# Reshaping a nanobody against a Streptomyces acyl carrier protein

One lysine stood out among the target residues that the starting nanobody touched, a positive charge on a surface made mostly of leucines and glutamates. The target was an acyl carrier protein from Streptomyces.

Target sequence: MEELRLLPEHERRELVETLVVEEFRSALFMTPQDEFPLDTGFLDMGLTSLRLSEVKLSLEKKLECEISTAALFGHPTAGQLIDHLCA

Starting nanobody: QVQLQESGGGLVQAGGSLRLSCAASGRTDSIDTMGWFRQAPGKEREFVAAVLWDVPFTYYADSVKGRFTISRDNAKNTVFLQMNSLKPEDTAVYYCAGLESVLSFRTRERYGYWGKGTQVTVSS

Modelled complex:
């Protein structure tokens, strides 16, 4: 997270949003033509608990931070998770 | 081992355009970010632009924003730098570089793989 804060706010949000969305699109087997809903719950989109855990670990490695289980359950949409990671 | 080879440098008049290419070969599967840096005589090597390998994110130094475009062709393991509206101040050796991270892409010291560079000379 320290390196992330060195980016200007707009670029920081763009990077986080791009990484989060792409991880979830991959976990849901979405195509480039599929529009990703930022306000739909992860479970409502068909993500299993196992898949969500895998996304969590991948994001933690890429962003060099910890994302607690409480943070995921407290922010159950991509938009909410992005807002949390950028705060 | 990763090997990077730049091409496309040359002499061009101010206001002109050049397109640089960087071909990556070897074990490139660990590279998350590709960047371009440049070094003018007597100056430190400075960041120009970066593109992430697997996601649509690019970032530019302020001095080239709006004039340069970084892109990549995943099928050919190649990164490009389209340089438009060139100025004499853009004269430098341009280096392609590879980074095993999506963070710190502006920081020269974090890049582990470097090409040998290609000369770009912009005359007035």
């Amino acid at each position: 997270m320290e390196e992330l804060r060195l980016l200007p706010e707009h670029e920081r949000r763009e990077l986080v949003e791009t990484l989060v969305v792409e991880e979830f699109r991959s976990a849901l087997f979405m195509t480039p033509q599929d529009e990703f809903p930022l306000d739909t719950g992860f479970l409502d989109m068909g993500l299993t608990s196992l898949r969500l855990s895998e996304v969590k670990l991948s994001l933690e490695k890429k962003l060099e931070c910890e994302i607690s289980t409480a943070a995921l359950f407290g922010h159950p949409t991509a938009g909410q998770l992005i807002d949390h990671l950028c705060a | 081992q990763v090997q990077l080879q730049e091409s496309g440098g040359g002499l061009v008049q101010a206001g002109g355009s050049l397109r640089l290419s960087c071909a990556a070969s070897g074990r490139t599967d660990s590279i998350d970010t590709m960047g371009w840096f440049r070094q003018a005589p007597g100056k430190e090597r400075e960041f120009v632009a970066a593109v992430l390998w697997d996601v649509p994110f690019t970032y530019y130094a302020d001095s080239v924003k709006g004039r340069f475009t970084i892109s990549r062709d995943n099928a050919k393991n190649t990164v490009f730098l389209q340089m438009n509206s060139l100025k004499p101040e853009d004269t430098a050796v341009y280096y392609c570089a590879g980074l095993e991270s999506v963070l710190s892409f502006r920081t020269r010291e974090r890049y582990g793989y470097w090409g040998k560079g290609t000369q770009v000379t912009v005359s007035s």

All structures and binding outcomes were predicted by computer, not measured. Numbering runs sequentially along each chain, not by an antibody scheme, and residues belong to the nanobody unless called the target's. Each mutant was made from, and compared with, the best design so far.

## Mutant 1: Ala52, Glu104, Asp106

This mutant had alanine in place of Leu52, glutamate in place of Ser104 and aspartate in place of Arg106. In CDR2, Leu52 had grazed target Leu15 and Leu19. In CDR3, Ser104 had hydrogen-bonded to target Glu3, and Arg106 to the target's Leu6 backbone.

The combination was predicted to be severely damaging. No reliable binding arrangement emerged, perhaps because the acidic site repelled two new carboxylates.

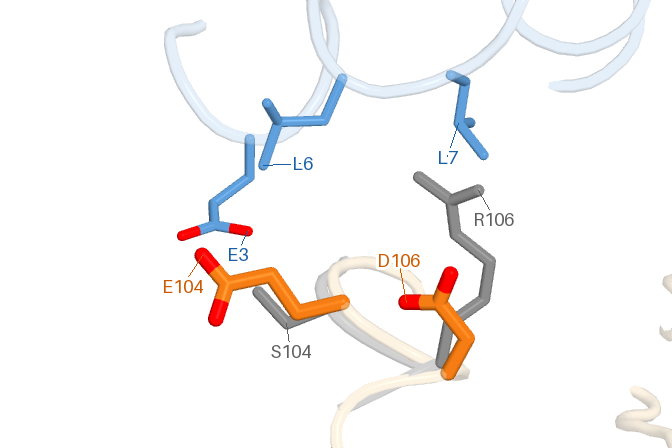
Glu104 and Asp106 overlaid on the earlier pose near target Glu3, Leu6 and Leu7, with old side chains gray, new ones orange and target residues blue. Only one of the repeated predictions is pictured each time, with dashes for its possible hydrogen bonds; the text counts only contacts that most of the models share.

## Mutant 2: Leu104, Met105, Val107

CDR3 received leucine in place of Ser104, methionine in place of Phe105 and valine in place of Thr107. Ser104 had bonded to target Glu3, Phe105 had rested on target Leu7, and Thr107 had lacked a steady partner.

These substitutions were predicted to be damaging. Leu104 lay against target Glu3 and Leu6, but neither Met105 nor Val107 held a contact. Neighboring residues lost contacts too, suggesting a less well seated loop.

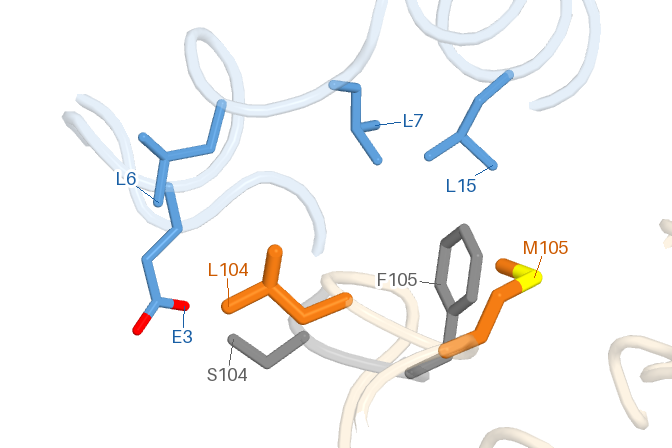
Leu104 and Met105 with target Glu3, Leu6, Leu7 and Leu15.

## Mutant 3: Asn57, His59

CDR2 took asparagine in place of Phe57, which had covered target Glu14 and Leu15, and histidine in place of Tyr59, which had touched target Glu11.

The pair was predicted to be damaging. His59 still met target Glu11, while Asn57 shifted to target Thr18. A small polar amide probably shielded the target's leucine less well than a ring.

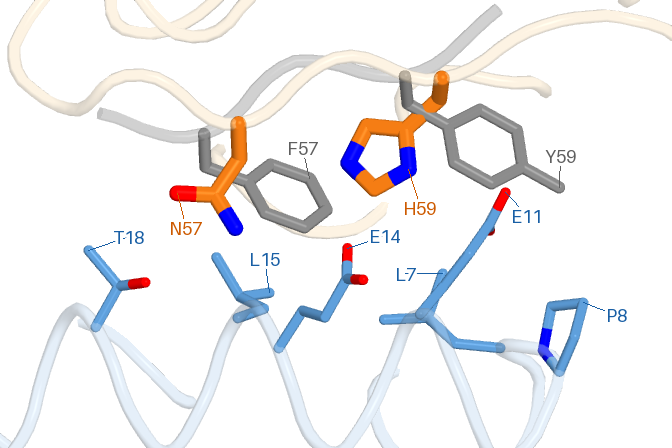
Asn57 and His59 with target Glu11, Glu14, Leu15 and Thr18.

## Mutant 4: Arg100, Lys110

Here CDR3 had arginine in place of Glu100, which had made no lasting contact, and lysine in place of Arg110, which had brushed target Glu3 and Glu64.

Predicted to be advantageous, the pair was carried forward. Arg100 found no steady partner and Lys110 only grazed target Glu3, although Val102 gained target Leu19. The contacts explained little, but a more positive loop may have suited the acidic surface.

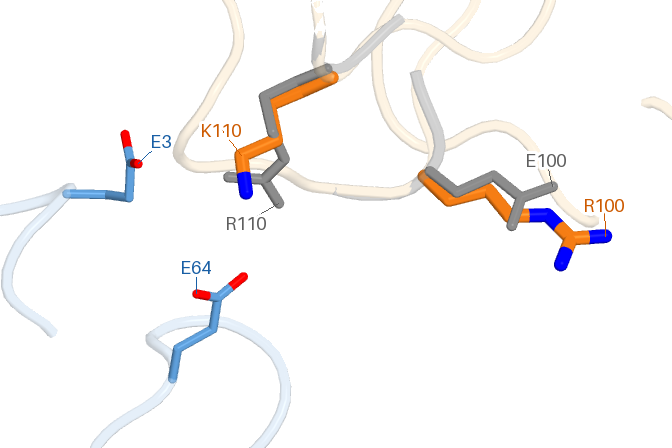
Arg100 and Lys110 with target Glu3 and Glu64.

## Mutant 5: Trp103, Ile105, Tyr106

Next came tryptophan in place of Leu103, isoleucine in place of Phe105 and tyrosine in place of Arg106. Leu103 had nestled among target Glu3, Leu4, Leu63 and Glu64. The other two had touched target Leu7, with Arg106 also making its backbone bond.

The mutant was predicted to be damaging. Yet Trp103 reached further, to target Leu7, Arg12, Leu15 and Val16, and Tyr106 hydrogen-bonded to target Glu11. Val55, Pro56 and Val102 each lost a contact, so the added bulk may have shifted the loops.

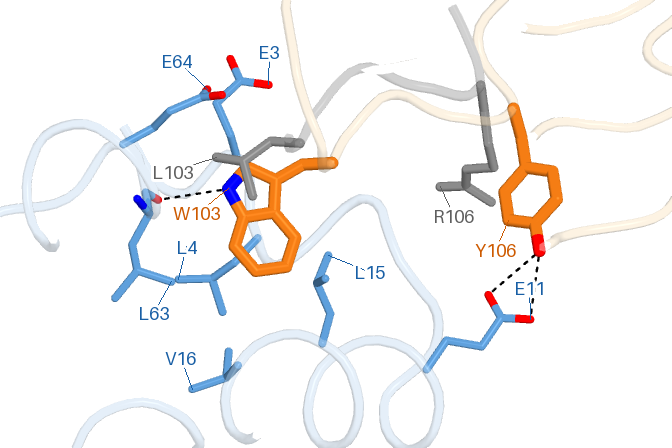
Trp103 and Tyr106 with target Leu4, Glu11, Leu15 and Leu63.

## Mutant 6: Ile57, Pro103, Leu106

This mutant carried isoleucine in place of Phe57, proline in place of Leu103 and leucine in place of Arg106. Their target partners had included Leu15, Leu63 and Leu6, respectively.

The set was predicted to be severely damaging, and no convincing complex formed. Proline, which restricts the backbone, may have distorted CDR3, though its effect was not isolated.

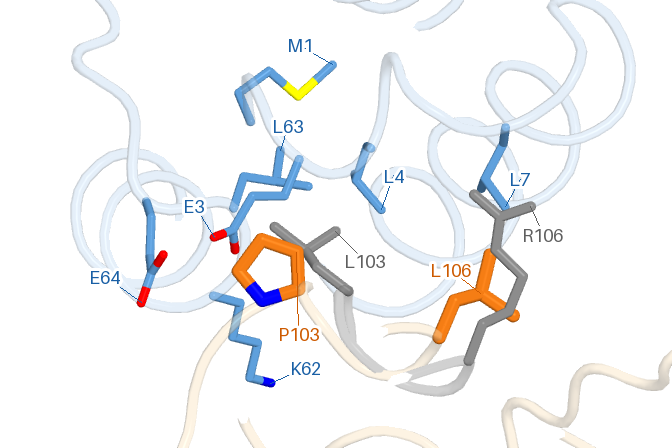
Pro103 and Leu106 with target Leu4, Leu7 and Leu63.

## Mutant 7: Asp56, Ala103

Aspartate stood in place of Pro56, a CDR2 contact for target Thr18 and Glu22, and alanine in place of Leu103, which had spanned target Glu3, Leu4, Leu63 and Glu64.

Together they were predicted to be damaging. Asp56 only skimmed target Thr18. Ala103 lost target Glu3 but made a backbone hydrogen bond with target Lys62, and Asp32 formed salt bridges with target Lys61 and Lys62. The lost packing may have outweighed these gains.

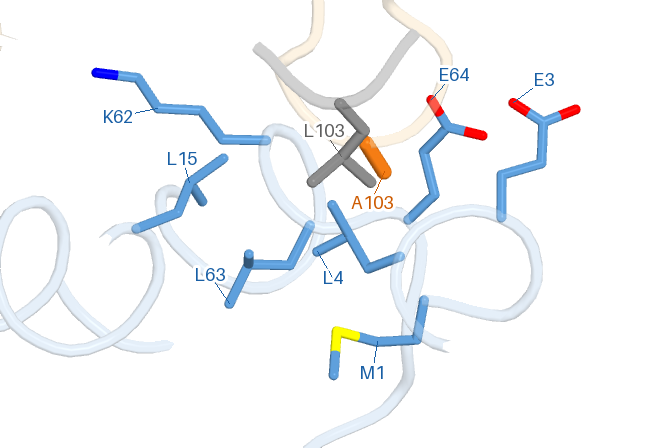
Ala103 with target Leu4, Lys62, Leu63 and Glu64.

## Mutant 8: Asp57, Leu102, Val105

The substitutions were aspartate in place of Phe57, leucine in place of Val102 and valine in place of Phe105. On the target, Phe57 had touched Glu14 and Leu15, Val102 had touched Leu19 and Lys62, and Phe105 had touched Leu7.

This was predicted to be highly damaging, leaving no dependable pose. One plausible cause was a carboxylate placed beside target Glu14.

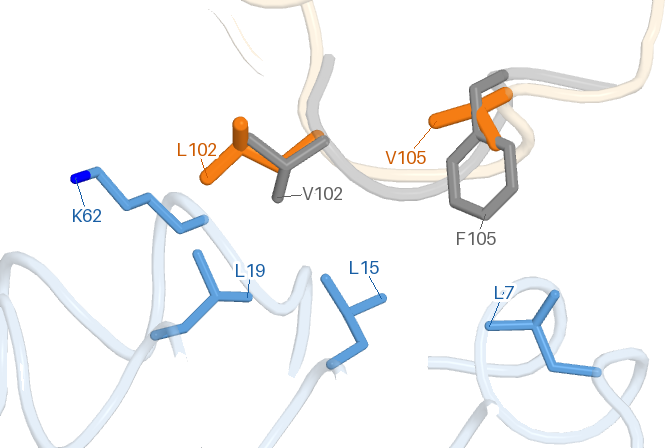
Leu102 and Val105 overlaid on the earlier pose, with target Leu7, Leu15, Leu19 and Lys62.

## Mutant 9: Ala99, Ile105, Gly106

CDR3 now had alanine in place of Leu99, isoleucine in place of Phe105 and glycine in place of Arg106. Leu99 had lacked a steady contact, while the others had shared target Leu7.

The trio was predicted to be damaging. Ile105 met target Leu7 and Leu15, and salt bridges appeared elsewhere, but Gly106 held nothing. Losing arginine's bond to the target backbone while adding flexibility may have been costly.

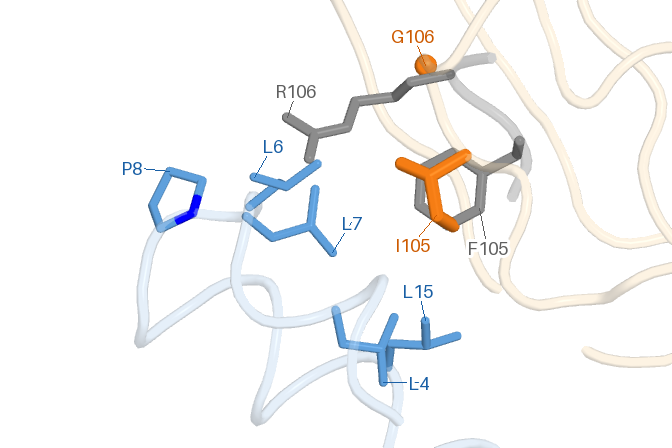
Ile105 and Gly106 with target Leu6, Leu7 and Leu15.

## Mutant 10: Leu105, Val107

Leucine went in place of Phe105, which had leaned on target Leu7, and valine in place of Thr107, which had brushed target Glu3.

The pair was predicted to be damaging. Leu105 scarcely reached target Leu7 and Val107 only grazed target Leu6, suggesting poorer coverage of these leucines.

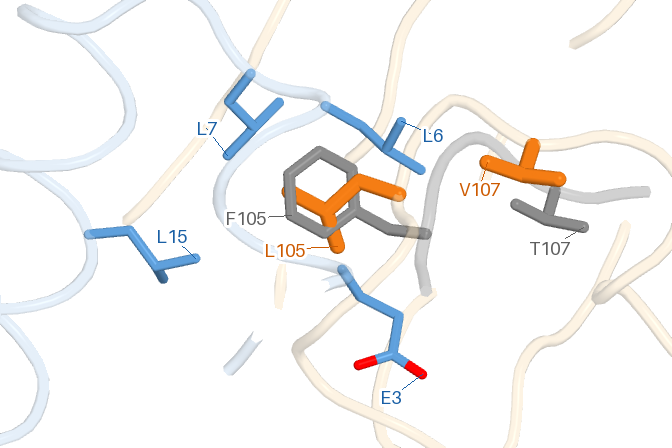
Leu105 and Val107 with target Glu3, Leu6 and Leu7.

## Mutant 11: Phe103, Gly104, Val106

This mutant combined phenylalanine in place of Leu103, glycine in place of Ser104 and valine in place of Arg106. The originals had, respectively, sat against target Leu4 and Leu63, grazed target Glu3 and bonded to target Leu6.

It was predicted to be severely damaging and could not be placed reliably on the target. Crowding, a looser backbone and the missing arginine were all possible causes.

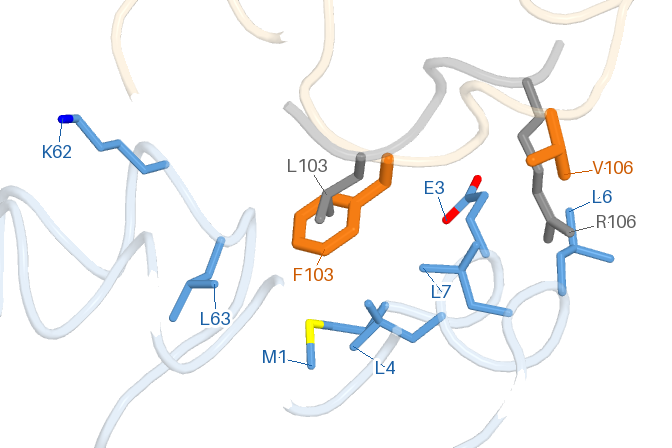
Phe103 and Val106 with target Leu4, Leu6, Leu7 and Leu63.

## Mutant 12: Tyr32, Asn101, Ala103

Tyrosine in place of Asp32, in CDR1, joined asparagine in place of Ser101 and alanine in place of Leu103. Asp32 had lacked a steady partner, Ser101 had brushed target Glu64, and Leu103 had touched target Glu3, Leu4, Leu63 and Glu64.

The combination was predicted to be advantageous and became the best design so far. Tyr32 lay against target Lys61 and Lys62, Asn101 hydrogen-bonded to target Glu64, and Ala103 kept both leucine contacts. Val102 gained a backbone bond with target Lys62.

Aromatic rings pack well along lysine's hydrocarbon stem, and asparagine reaches further than serine. Since Ala103 also appeared in mutant 7, its value probably depended on its companions.

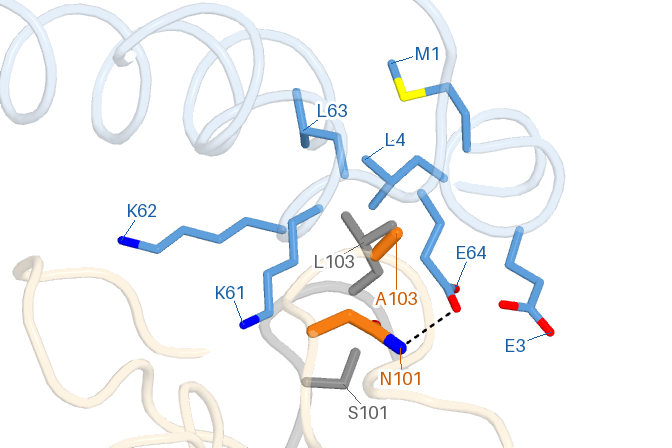
Asn101 and Ala103 with target Leu4, Lys62, Leu63 and Glu64.

## Mutant 13: Lys59, Met104

Lysine stood in place of Tyr59, which had touched target Leu7 and hydrogen-bonded to target Glu11. Methionine stood in place of Ser104, which had bonded to target Glu3 and Glu64.

The pair was predicted to be tolerated, making little difference, and was not kept. Lys59 formed salt bridges with target Glu11 and Glu14, while Met104 rested on target Glu3 and Leu6. These gains apparently balanced the lost hydrogen bonds and packing.

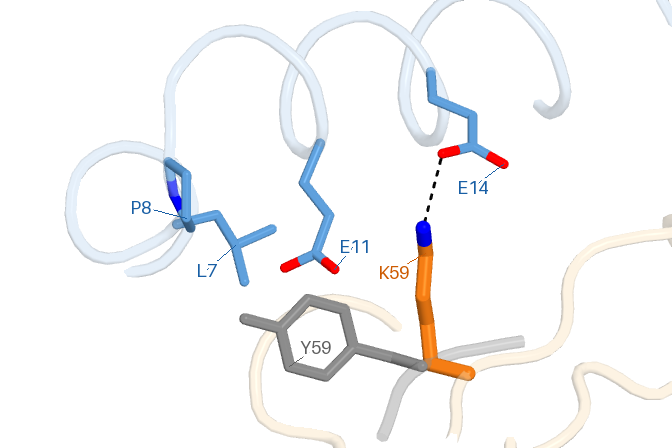
Lys59 with target Leu7, Glu11 and Glu14.

## Mutant 14: Ser101, Asp106

Serine returned in place of Asn101, a partner of target Lys62 and Glu64, alongside aspartate in place of Arg106, which had lain on target Leu7.

The result was predicted to be severely damaging. Ser101 still bonded to target Glu64 but lost target Lys62, Asp106 hardly reached target Leu6, and Tyr59 let go of target Glu11. Charge reversal near an acidic surface seemed the likelier cause.

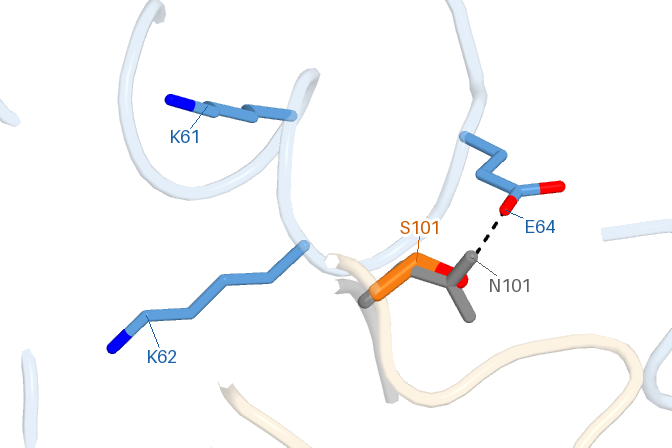
Ser101 with target Lys61, Lys62 and Glu64.

## Mutant 15: Asp56, Leu104, Met105

This mutant had aspartate in place of Pro56, leucine in place of Ser104 and methionine in place of Phe105. Pro56 had touched target Thr18, Ser104 had bonded to target Glu3 and Glu64, and Phe105 had covered target Leu4, Leu7 and Leu15.

The three were predicted to be highly damaging together. Asp56 only grazed its partner, Leu104 touched target Glu3 without hydrogen bonding, and Met105 lost target Leu4. Polar bonds may have been given up without enough compensation.

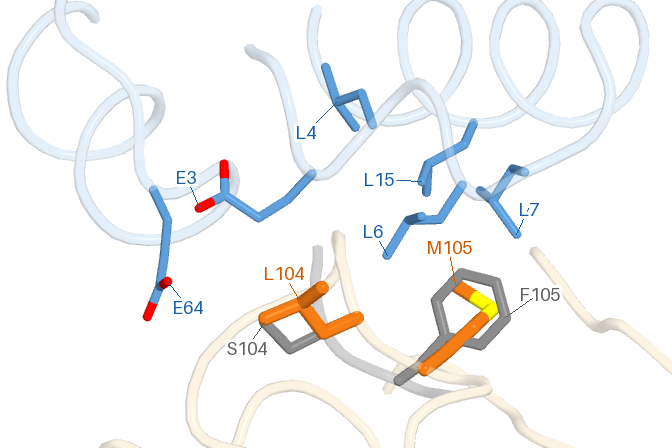
Leu104 and Met105 with target Glu3, Leu7, Leu15 and Glu64.

## Mutant 16: Asp56, Met105, Val107

Aspartate in place of Pro56 and methionine in place of Phe105 again altered contacts with the target's Thr18 and leucines. With them came valine in place of Thr107, which had hydrogen-bonded to target Glu3.

This set was predicted to be advantageous and was kept. Asp56 grazed target Thr18, Met105 covered target Leu7 and Leu15, and Val107 lay against target Glu3. Ala103 gained a backbone bond with target Leu4, hinting at a better-seated loop. The contrast with mutant 15 pointed to keeping Ser104, adding Val107, or both.

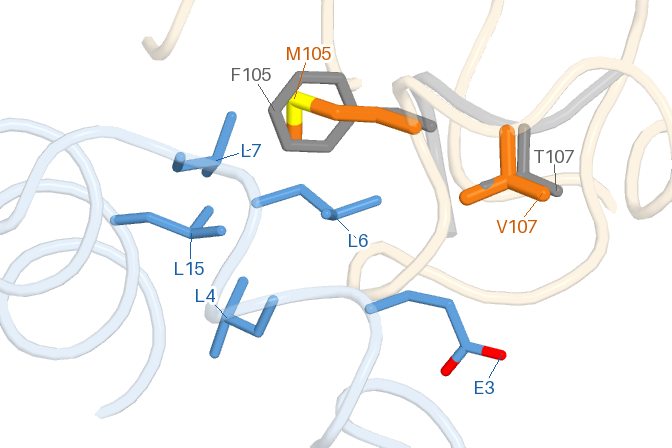
Met105 and Val107 with target Glu3, Leu4, Leu7 and Leu15.

## Mutant 17: Leu32, Val59, Val106

Leucine went in place of Tyr32, and valine in place of both Tyr59 and Arg106. Tyr32 had covered the two target lysines, Tyr59 had met target Leu7, Pro8 and Glu11, and Arg106 had held target Leu6 and Leu7.

The mutant was predicted to be damaging. Leu32 merely brushed target Lys62, Val59 kept only target Leu7, and Val106 touched target Leu6 without a hydrogen bond. The shorter side chains probably lacked the necessary reach and polar groups.

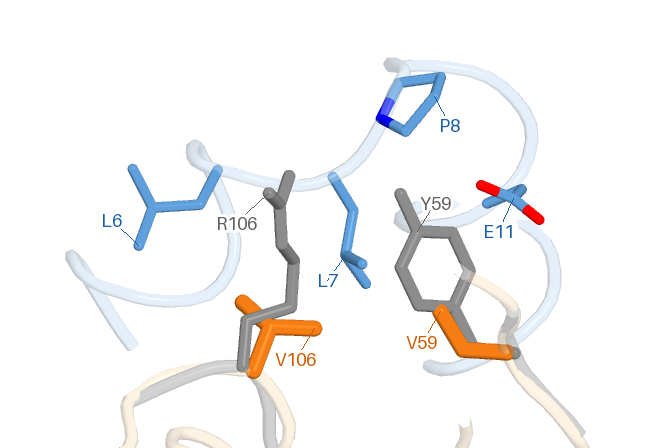
Val59 and Val106 with target Leu6, Leu7, Pro8 and Glu11.

## What the target wanted

Mutant 16, which inherited the substitutions of mutants 4 and 12, was the best overall. Its interface was modelled with confidence, and its predicted binding was far better than the starting design's.

Final sequence: QVQLQESGGGLVQAGGSLRLSCAASGRTDSIYTMGWFRQAPGKEREFVAAVLWDVDFTYYADSVKGRFTISRDNAKNTVFLQMNSLKPEDTAVYYCAGLRNVASMRVREKYGYWGKGTQVTVSS

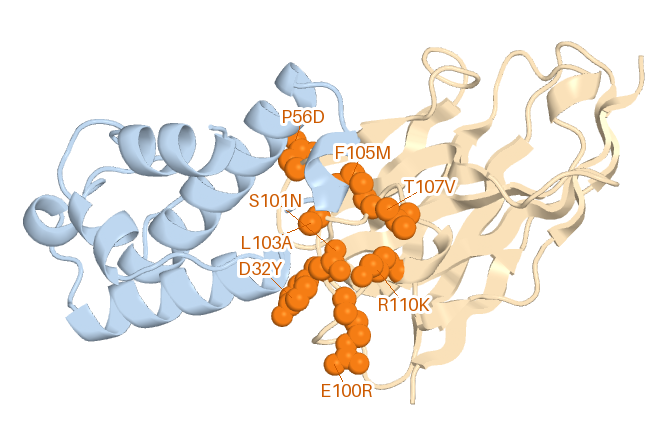
The final complex, with the target pale blue, the nanobody pale orange and side chains that differ from the start as orange spheres.

The predictions favored nonpolar cover for the target's leucines, supplied by Val55, Phe57, Tyr59, Val102 and Met105. Around target Lys62 they favored an aromatic Tyr32, an amide at 101 and a small Ala103, with the CDR3 backbone bonding directly to the target's. Polar groups completed the interface: Asn101 and Ser104 bonded to target Glu64, and Arg106 to the target's Leu6 backbone. Asp54, framework Lys65 and Lys110 formed salt bridges with target Lys62, Glu11 and Glu3, respectively.

The predictions disfavored every mutant that replaced Phe57 or Arg106, especially with an acid, and every one with an aromatic residue or proline at 103, or leucine at 104. Because substitutions always came in groups, these preferences remained inferences, and context mattered: Ala103 and Met105 each appeared in mutants predicted to be damaging as well as in the final design.